# Editing an antibody against ribosomal protein uL29

A glutamate projects from a helix crowded with charged side chains, and the antibody's third heavy-chain loop gathers around it. That helix belongs to our target, large ribosomal subunit protein uL29 from an unclassified Candidatus Peregrinibacteria bacterium. Every structure and outcome we discuss is a computer prediction, not a measurement.

Target sequence: MLSSQEIKQVESKELLREVEKVKQELDQLVLQNSVGQLKETSKIRQNKHYLARLLTESNRRKNQNLNPK

Starting antibody Fv: VH: EVQLVESGGGLVQPGGSLRLSCAASGYTINYHTMNWVRQAPGKGLEWVGMINGWTDTIRYNQKFKDRFTISVDKSKNTLYLQMNSLRAEDTAVYYCARSLGSYSSRSLGYWGQGTLVTVSS VL: DIQMTQSPSSLSASVGDRVTITCRASKTISDELAWYQQKPGKAPKLLIYSASYLRSGVPSRFSGSGSGTDFTLTISSLQPEDFATYYCQQYKSLPLTFGQGTKVEIK

The two are predicted to dock like this:
Amino acid sequence: MLSSQEIKQVESKELLREVEKVKQELDQLVLQNSVGQLKETSKIRQNKHYLARLLTESNRRKNQNLNPK
Amino acid sequence: EVQLVESGGGLVQPGGSLRLSCAASGYTINYHTMNWVRQAPGKGLEWVGMINGWTDTIRYNQKFKDRFTISVDKSKNTLYLQMNSLRAEDTAVYYCARSLGSYSSRSLGYWGQGTLVTVSS
Amino acid sequence: DIQMTQSPSSLSASVGDRVTITCRASKTISDELAWYQQKPGKAPKLLIYSASYLRSGVPSRFSGSGSGTDFTLTISSLQPEDFATYYCQQYKSLPLTFGQGTKVEIK
Repeated sequence: MLSSQEIKQVESKELLREVEKVKQELDQLVLQNSVGQLKETSKIRQNKHYLARLLTESNRRKNQNLNPK
Repeated sequence: EVQLVESGGGLVQPGGSLRLSCAASGYTINYHTMNWVRQAPGKGLEWVGMINGWTDTIRYNQKFKDRFTISVDKSKNTLYLQMNSLRAEDTAVYYCARSLGSYSSRSLGYWGQGTLVTVSS
Repeated sequence: DIQMTQSPSSLSASVGDRVTITCRASKTISDELAWYQQKPGKAPKLLIYSASYLRSGVPSRFSGSGSGTDFTLTISSLQPEDFATYYCQQYKSLPLTFGQGTKVEIK
């Protein structure tokens, strides 16, 4: 999982790809947990937090494009 | 600062085994995709494989799958490459490298200095 | 596997010259291509990823272009410190694969 500083340096298309992959991993973790196969259940919470950090930066870039001042 | 330091290279006989280490600092290794890449003397770069300790994903270049094993020790923040049944063509500098993205980007943003493995009788 | 073919295998140029290196993928890789510089005895250094995105700290004389199967690295004004071997690498699919390299020599 990237640090907040690293997230700010990631190119925008790669940032969106990272978002998509984290969403896919979350779906897999939720499925594994629902059938009792997830060993580290804290991974769901930590991936949600990581996704939130990625989306915060993605939204910051969108807002700068819409409101450049 | 992200730093990667390989160790464990040296001279080994054909058929022998060797374990390479990559000590990571400045980040938590199990949260990232880590790679091994090798370069034979005077030759190009060849990807050996990758591990992501967070997604429990290990992938090998098919040519090494039966002889090489990649692992992570989370408590030591260290990546390993176990090499068995070594051949002369395995002579190379072995680099560890961290991917730029955790999941998506597999461009290799951070590299160690490399460690030389020589397979010779 | 996706094969990466670089051209030329080597070149000689003078300081100040514009240098162009090409890389072709055997299958489409969209824009998932990286360029590396490697100096003798050193690890490779990532210059460009996402085909055209310049890594922080890389001089602006380096640029990348292309999408799909055909990609170009350009050095707009060659400097003495640019003597190195350059590699392209696709990261669309595993295994990760590299071009064979282009050695840039300064006259």

Antibody residues carry H: for the heavy chain or L: for the light, and are numbered sequentially along each chain. Residues without a prefix are the target's, and our glutamate is Glu18. Each design is built on, and compared with, the best so far, which we call the parent sequence.

1. We begin in CDR-H3 with H:S102R + H:S105D. H:Ser102 hydrogen-bonds to the Met1 backbone and, through its own backbone, to Glu18, while H:Ser105 only grazes Glu14 and Glu18. The design is predicted to bind much worse, and has no reliable pose. Arginine may be too long here, and aspartate may be repelled by the glutamates.

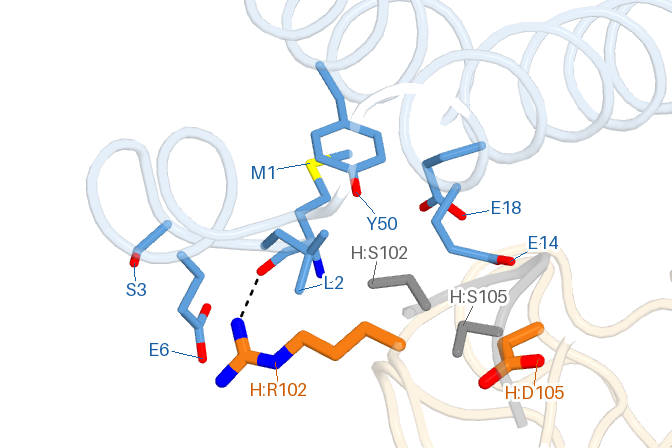
H:S102R + H:S105D near Met1, Glu14 and Glu18, with old side chains gray, new ones orange and target residues blue. In every panel, a dashed line is a polar contact in that particular model; a bond that most other predictions lack is treated as absent in the text.

2. Next is H:L100F + H:S104L. H:Leu100 brushes Leu2, whereas H:Ser104 lies against Arg17 and Glu18 and hydrogen-bonds to the latter through both side chain and backbone. This pair comes out far behind in the prediction, with no dependable placement. Leucine has no hydroxyl to offer Glu18, though the phenylalanine could also be responsible.

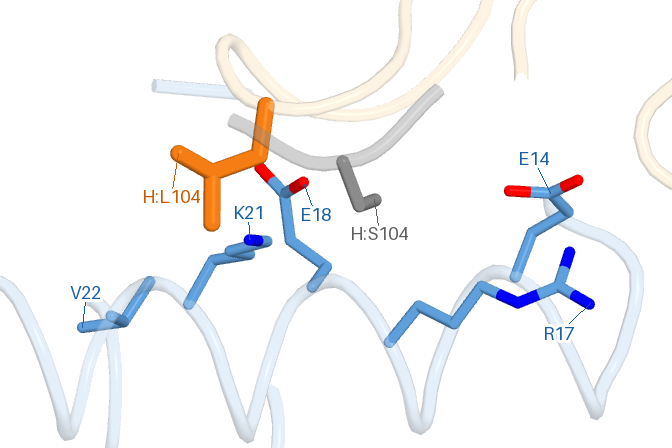
H:S104L, overlaid on the parent's pose, beside Arg17, Glu18 and Lys21.

3. H:S104T + L:S50Q changes that same serine, along with a CDR-L2 serine that hydrogen-bonds to Glu11. The edits are predicted to weaken binding greatly, and the pose is uncertain. Both new side chains can still form hydrogen bonds, so the difficulty may be their extra size.

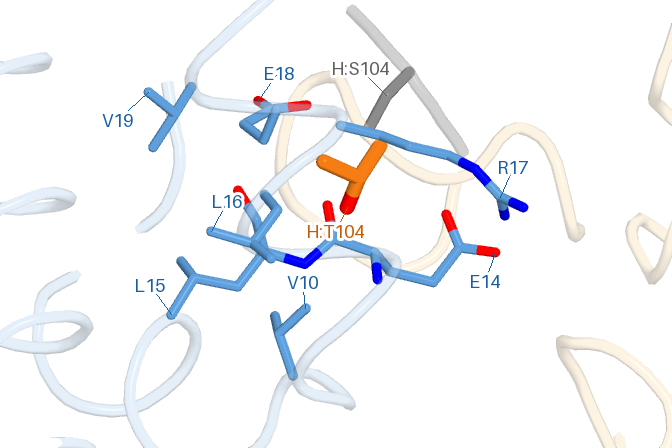
H:S104T, overlaid on the parent's pose, near Glu14, Arg17 and Glu18.

4. Now take H:H32K + H:S104H. In CDR-H1, H:His32 rests on Met1 and Leu2 and hydrogen-bonds to the Met1 backbone; H:Ser104 holds Glu18. In silico, the design underperforms badly and yields no trustworthy complex. A flexible, charged lysine may suit those hydrophobic residues poorly, and a histidine ring may crowd the helix.

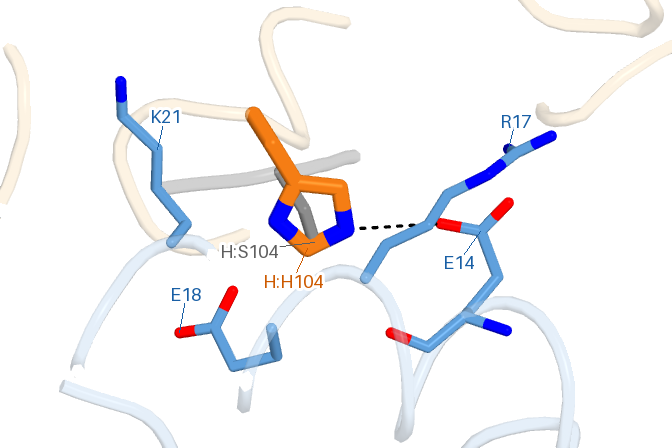
H:S104H with Glu14, Arg17, Glu18 and Lys21.

5. In H:G101N + L:D31E, the glycine lightly touches Leu2 and Glu18, and the CDR-L1 aspartate forms salt bridges with Lys13 and Arg17. The result is predicted to bind worse, with its placement unresolved. Glutamate keeps the charge but changes its reach, and asparagine brings a polar group near Leu2. Either could matter.

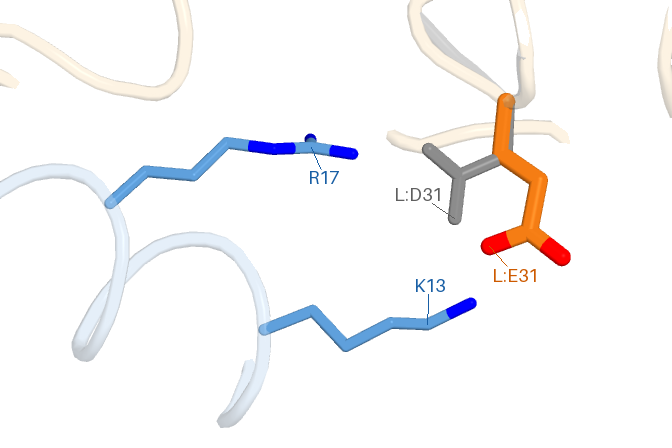
L:D31E, overlaid on the parent's pose, with Lys13 and Arg17.

6. H:G101E + H:S104T + L:S50G replaces the glycine near Glu18, the serine bonded to Glu18 and the serine bonded to Glu11. The prediction puts it far behind, without a convincing pose. Adding an acid beside Glu18 while removing a donor to Glu11 plausibly works against this acidic surface, and the threonine may add crowding.

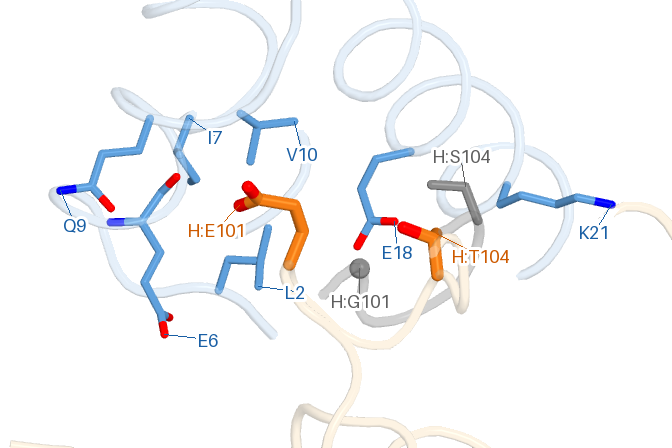
H:S104T + H:G101E, overlaid on the parent's pose, near Leu2, Val10, Glu18 and Lys21.

7. We turn to H:W54F + H:L100S + H:Y103I. H:Trp54, in CDR-H2, covers Met1, Lys43, Gln46 and Asn47, while H:Tyr103 lies across Glu18, Lys21, Val22 and Glu25. Both hydrogen-bond to Asn47; H:Leu100 just reaches Leu2. Binding is predicted to weaken sharply, and no clear pose emerges. Shrinking both aromatics probably gives up too much buried surface.

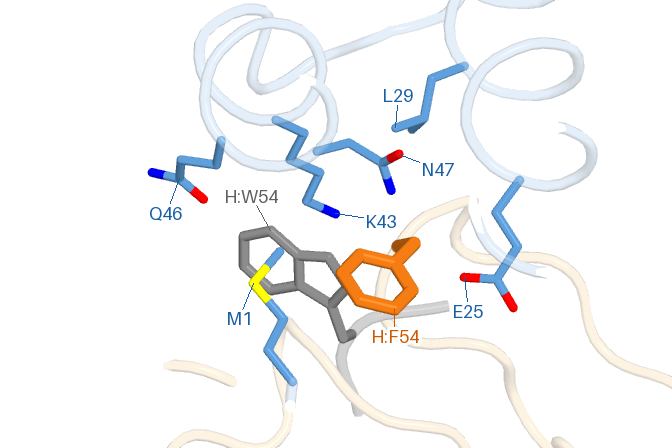
H:W54F with Met1, Lys43, Gln46 and Asn47.

8. The edits here are H:T55Q + H:D56T + L:Y53L. H:Thr55 touches Glu25, H:Asp56 pairs with Lys43 but sits near the like-charged Glu40, and L:Tyr53 leans on Glu11. This design underperforms in silico. H:Gln55 merely skims Lys43, H:Thr56 hydrogen-bonds to it, and L:Leu53 still meets Glu11. Nearby, light-chain contacts with Glu11, Glu14 and Arg17 disappear, which may outweigh relief from Glu40 and new CDR-H3 contacts with Glu14 and Tyr50.

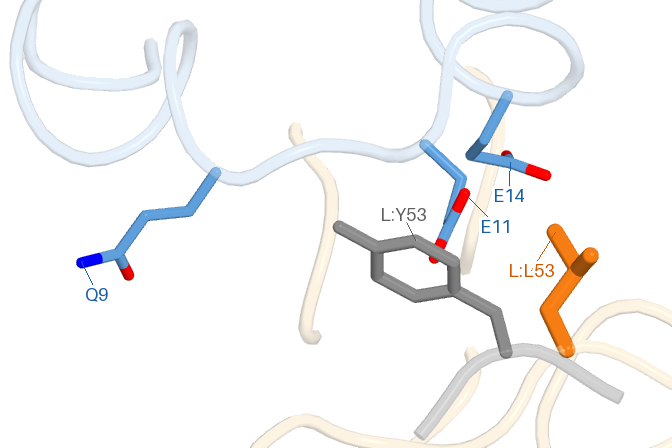
L:Y53L beside Gln9, Glu11 and Glu14.

9. Consider H:S102P + L:S52K. H:Ser102 hydrogen-bonds to Met1 and Glu18, and L:Ser52 has no lasting target contact. The pair is predicted to bind far worse. Proline lacks both a hydroxyl and a backbone NH, but with no reliable pose we cannot tell whether that explains the result.

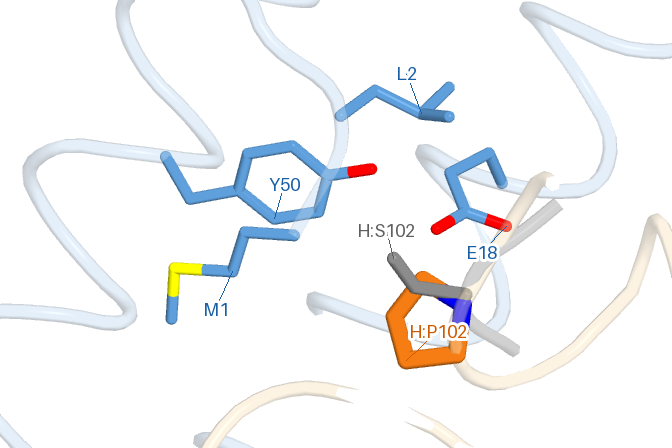
H:S102P among Met1, Leu2, Glu18 and Tyr50.

10. H:S104H + L:D31E alters the serine on Glu18 and the aspartate that bridges to Lys13 and Arg17. It comes out a long way behind in the prediction, and its pose is undefined. Each edit has appeared before with a different partner. Both enlarge a polar residue facing the same helix, perhaps spoiling a close fit.

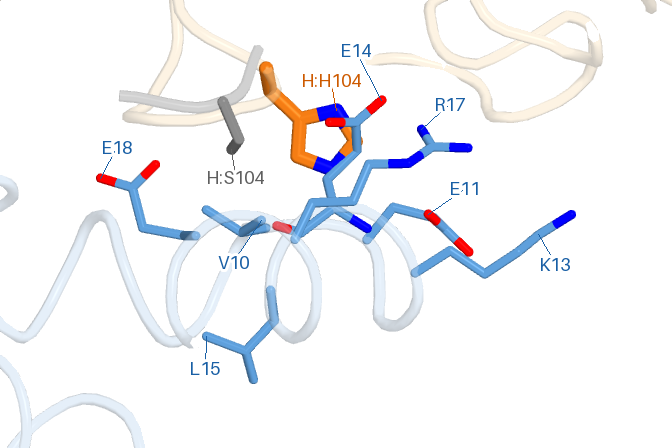
H:S104H, overlaid on the parent's pose, near Glu14, Arg17 and Glu18.

11. With H:Y31S + L:D31G, we edit a tyrosine that rests on Met1 and shares a backbone hydrogen bond with it, plus the aspartate paired with Lys13 and Arg17. Together they are predicted to weaken binding. H:Ser31 keeps the backbone bond but loses the packing, and L:Gly31 makes no steady contact. New hydrogen bonds elsewhere, to Glu14 and Arg17, apparently cannot replace the ring and salt bridges.

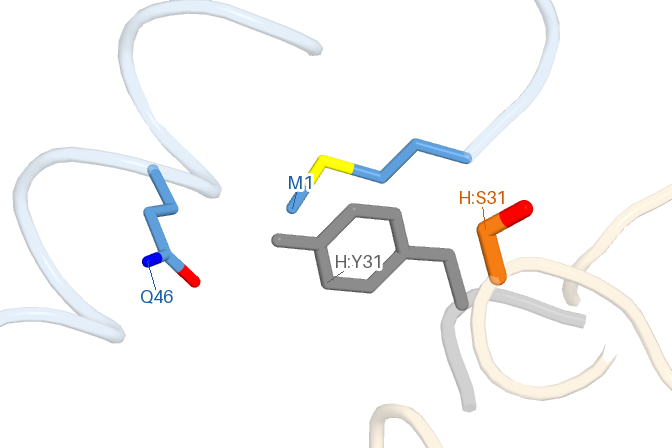
H:Y31S with Met1 and Gln46.

12. H:G101L + H:S102P changes neighbors in CDR-H3: the glycine that skims Leu2 and Glu18, and the serine bonded to Met1 and Glu18. The design is predicted to bind better and becomes the parent sequence. H:Leu101 settles against Val10, Glu14 and Glu18, and H:Pro102 against Leu2 and Tyr50. This packing seems to outweigh the hydrogen bonds lost at Met1. Proline also features in design 9, so its effect likely depends on the accompanying edit.

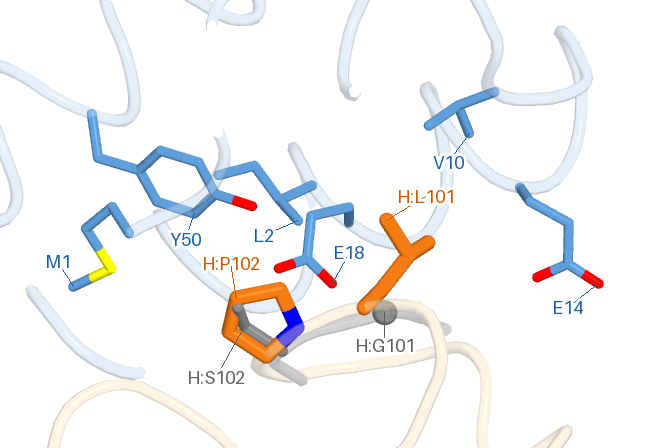
H:G101L + H:S102P with Leu2, Val10, Glu14, Glu18 and Tyr50.

13. On this new parent we try H:Y31F + L:Y53G. H:Tyr31 now touches Met1 and hydrogen-bonds to Gln46, while L:Tyr53 lies on Glu11. The prediction is essentially level, so the parent stays. H:Phe31 trades the Gln46 bond for packing on Asn47 and Tyr50 and keeps Met1, while L:Gly53 hardly reaches Glu11. Either both edits are tolerated or their effects cancel.

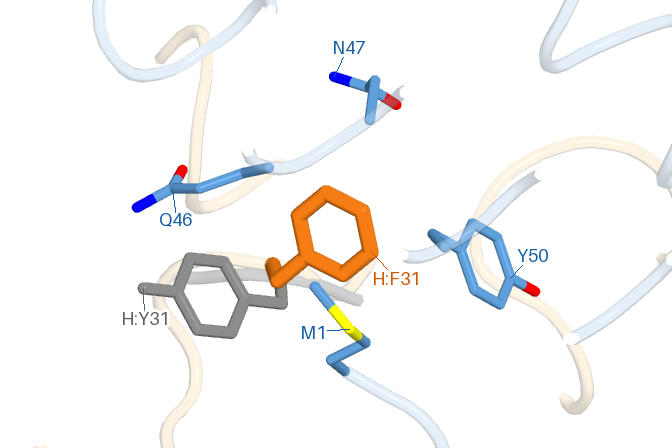
H:Y31F with Met1, Gln46, Asn47 and Tyr50.

14. Next comes H:Y103F + L:L94Y. H:Tyr103 spans Glu18, Lys21, Val22, Glu25 and Tyr50 and hydrogen-bonds to Asn47. L:Leu94, in CDR-L3, has no stable contact. The pair outperforms the parent in silico, and both edits are carried forward. H:Phe103 keeps the packing and the backbone bond to Glu18, losing only the Asn47 bond; L:Tyr94 stays clear of the target. Burying the hydroxyl may cost more than its bond repays, though an indirect effect of L:Tyr94 is possible.

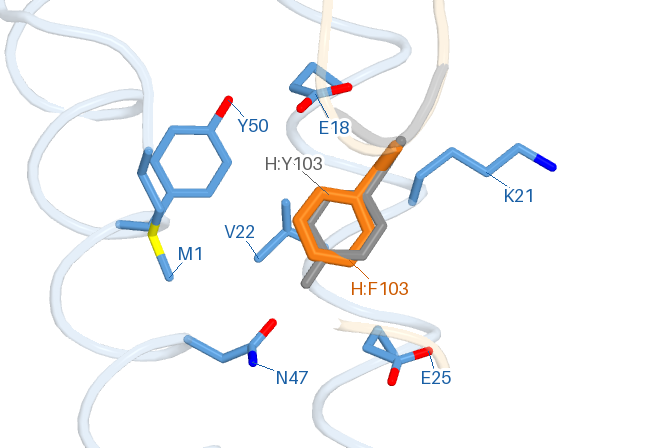
H:Y103F among Glu18, Lys21, Val22, Glu25, Asn47 and Tyr50.

15. H:S104N + L:S30T + L:D31L replaces the serine on Glu18, a serine that grazes Arg17, and the aspartate bridging Lys13 and Arg17. This one comes out behind in the prediction. H:Asn104 reaches Lys21, but only its backbone still hydrogen-bonds to Glu18. L:Thr30 drifts out of contact, and L:Leu31 simply rests on Lys13. Trading polar bonds for packing seems a poor exchange on this charged stretch.

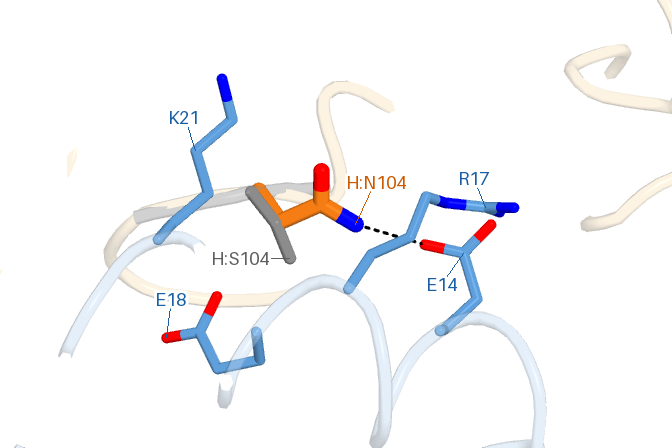
H:S104N with Glu14, Arg17, Glu18 and Lys21.

16. H:T28S + H:N52S + L:S52K edits residues in CDR-H1, CDR-H2 and CDR-L2 that make no steady target contact. It is predicted to strengthen binding, and we carry all three forward. The replacements stay off the target too, so direct contacts do not explain the gain. Elsewhere, hydrogen bonds form from H:Trp54 to Glu25, H:Ser104 to Glu14 and L:Ser50 to Arg17, while the H:Asp56–Lys43 salt bridge and the H:Ser104 bond to the Glu18 backbone are lost. The loops may have shifted subtly.

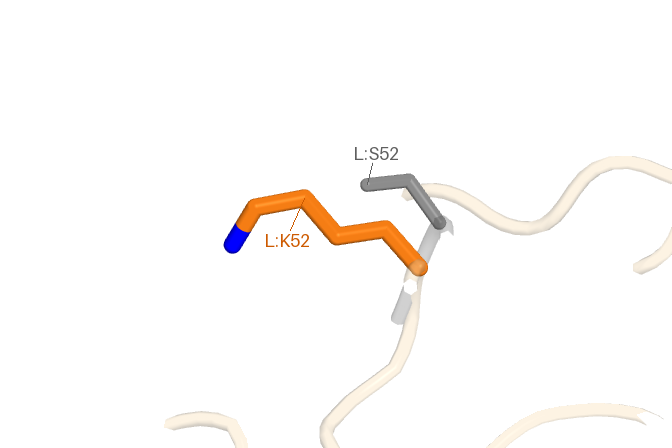
L:S52K, with no target residue near enough to draw.

17. Now we try H:Y31K + H:S104T. The tyrosine contacts Met1 and hydrogen-bonds to Gln46, and the serine bonds to both Glu14 and Glu18. The design is predicted to bind much worse. H:Lys31 holds Met1 but gives up Gln46. H:Thr104 keeps Glu18 and touches Lys21 but loses Glu14, as does H:Leu101. The added methyl may nudge the loop aside, although the lost ring could matter as much.

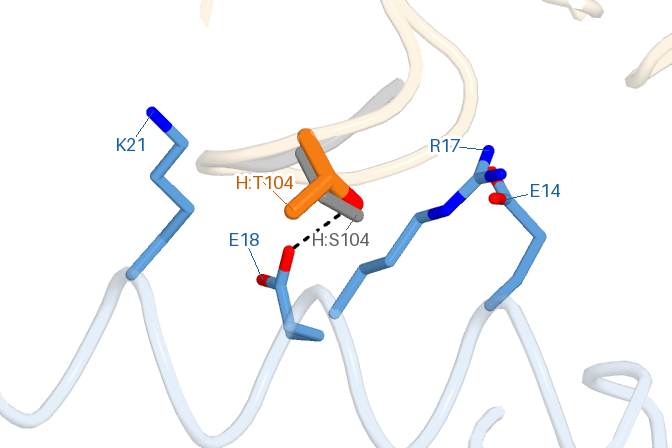
H:S104T beside Glu14, Arg17, Glu18 and Lys21.

18. In H:F103Y + L:S56D, the phenylalanine lies among Met1, Glu18, Lys21, Val22, Glu25 and Tyr50, and the serine touches Gln9. This design underperforms by a wide margin in silico. H:Tyr103 regains the Asn47 bond but leaves Met1, and the H:Trp54–Glu25 and L:Ser50–Arg17 bonds vanish. L:Asp56 still touches Gln9. As in design 14, the phenylalanine version leads, but the added acid near a glutamate-rich surface may share the blame.

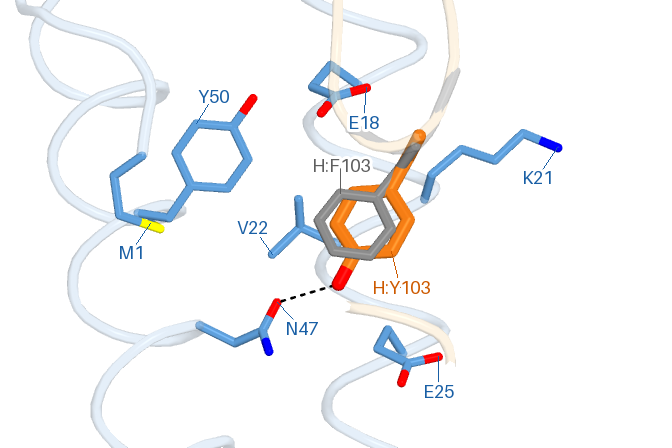
H:F103Y with Met1, Glu18, Val22, Glu25, Asn47 and Tyr50.

The best overall is design 16, which carries H:T28S + H:N52S + H:G101L + H:S102P + H:Y103F + L:S52K + L:L94Y. It is predicted to bind far better than the starting antibody, and its modelled interface is confident.

Final sequence: VH: EVQLVESGGGLVQPGGSLRLSCAASGYSINYHTMNWVRQAPGKGLEWVGMISGWTDTIRYNQKFKDRFTISVDKSKNTLYLQMNSLRAEDTAVYYCARSLLPFSSRSLGYWGQGTLVTVSS VL: DIQMTQSPSSLSASVGDRVTITCRASKTISDELAWYQQKPGKAPKLLIYSAKYLRSGVPSRFSGSGSGTDFTLTISSLQPEDFATYYCQQYKSYPLTFGQGTKVEIK

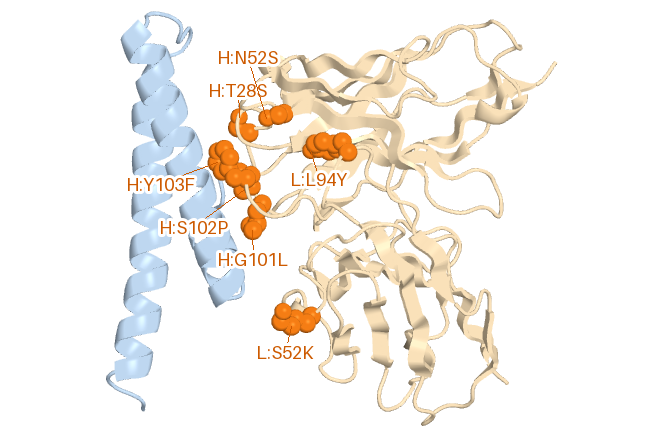
The final complex, target pale blue and antibody pale orange, with side chains that differ from the start as orange spheres.

So what does this target want? Every design combines edits, so our lessons about single positions are inferences. The predictions favor a hydrophobic run in CDR-H3: H:Leu101 against Leu2, Val10 and Glu14, H:Pro102 against Leu2 and Tyr50, and H:Phe103 reaching from Met1 to Val22 and Glu25. Right beside it they favor a small hydrogen-bond donor, H:Ser104, for Glu14 and Glu18. Every design with a larger residue there falls behind.

Around that center, the predictions favor rings near Met1: tyrosine or phenylalanine at H:31, histidine at H:32, and tryptophan at H:54, which extends to Lys43, Gln46 and Asn47. The charged patches take matched partners, with H:Arg98 facing Glu6, L:Asp31 facing Arg17, and the small L:Ser50 bonding to Glu14 and Arg17.

The predictions argue against enlarging H:Ser104, replacing L:Asp31, stripping the rings from H:31 or H:103, and adding acids near the target's glutamates. An extra hydrogen bond is no guarantee of progress here. The favored pattern is close hydrophobic packing, bordered by short polar side chains that fit the charged helix.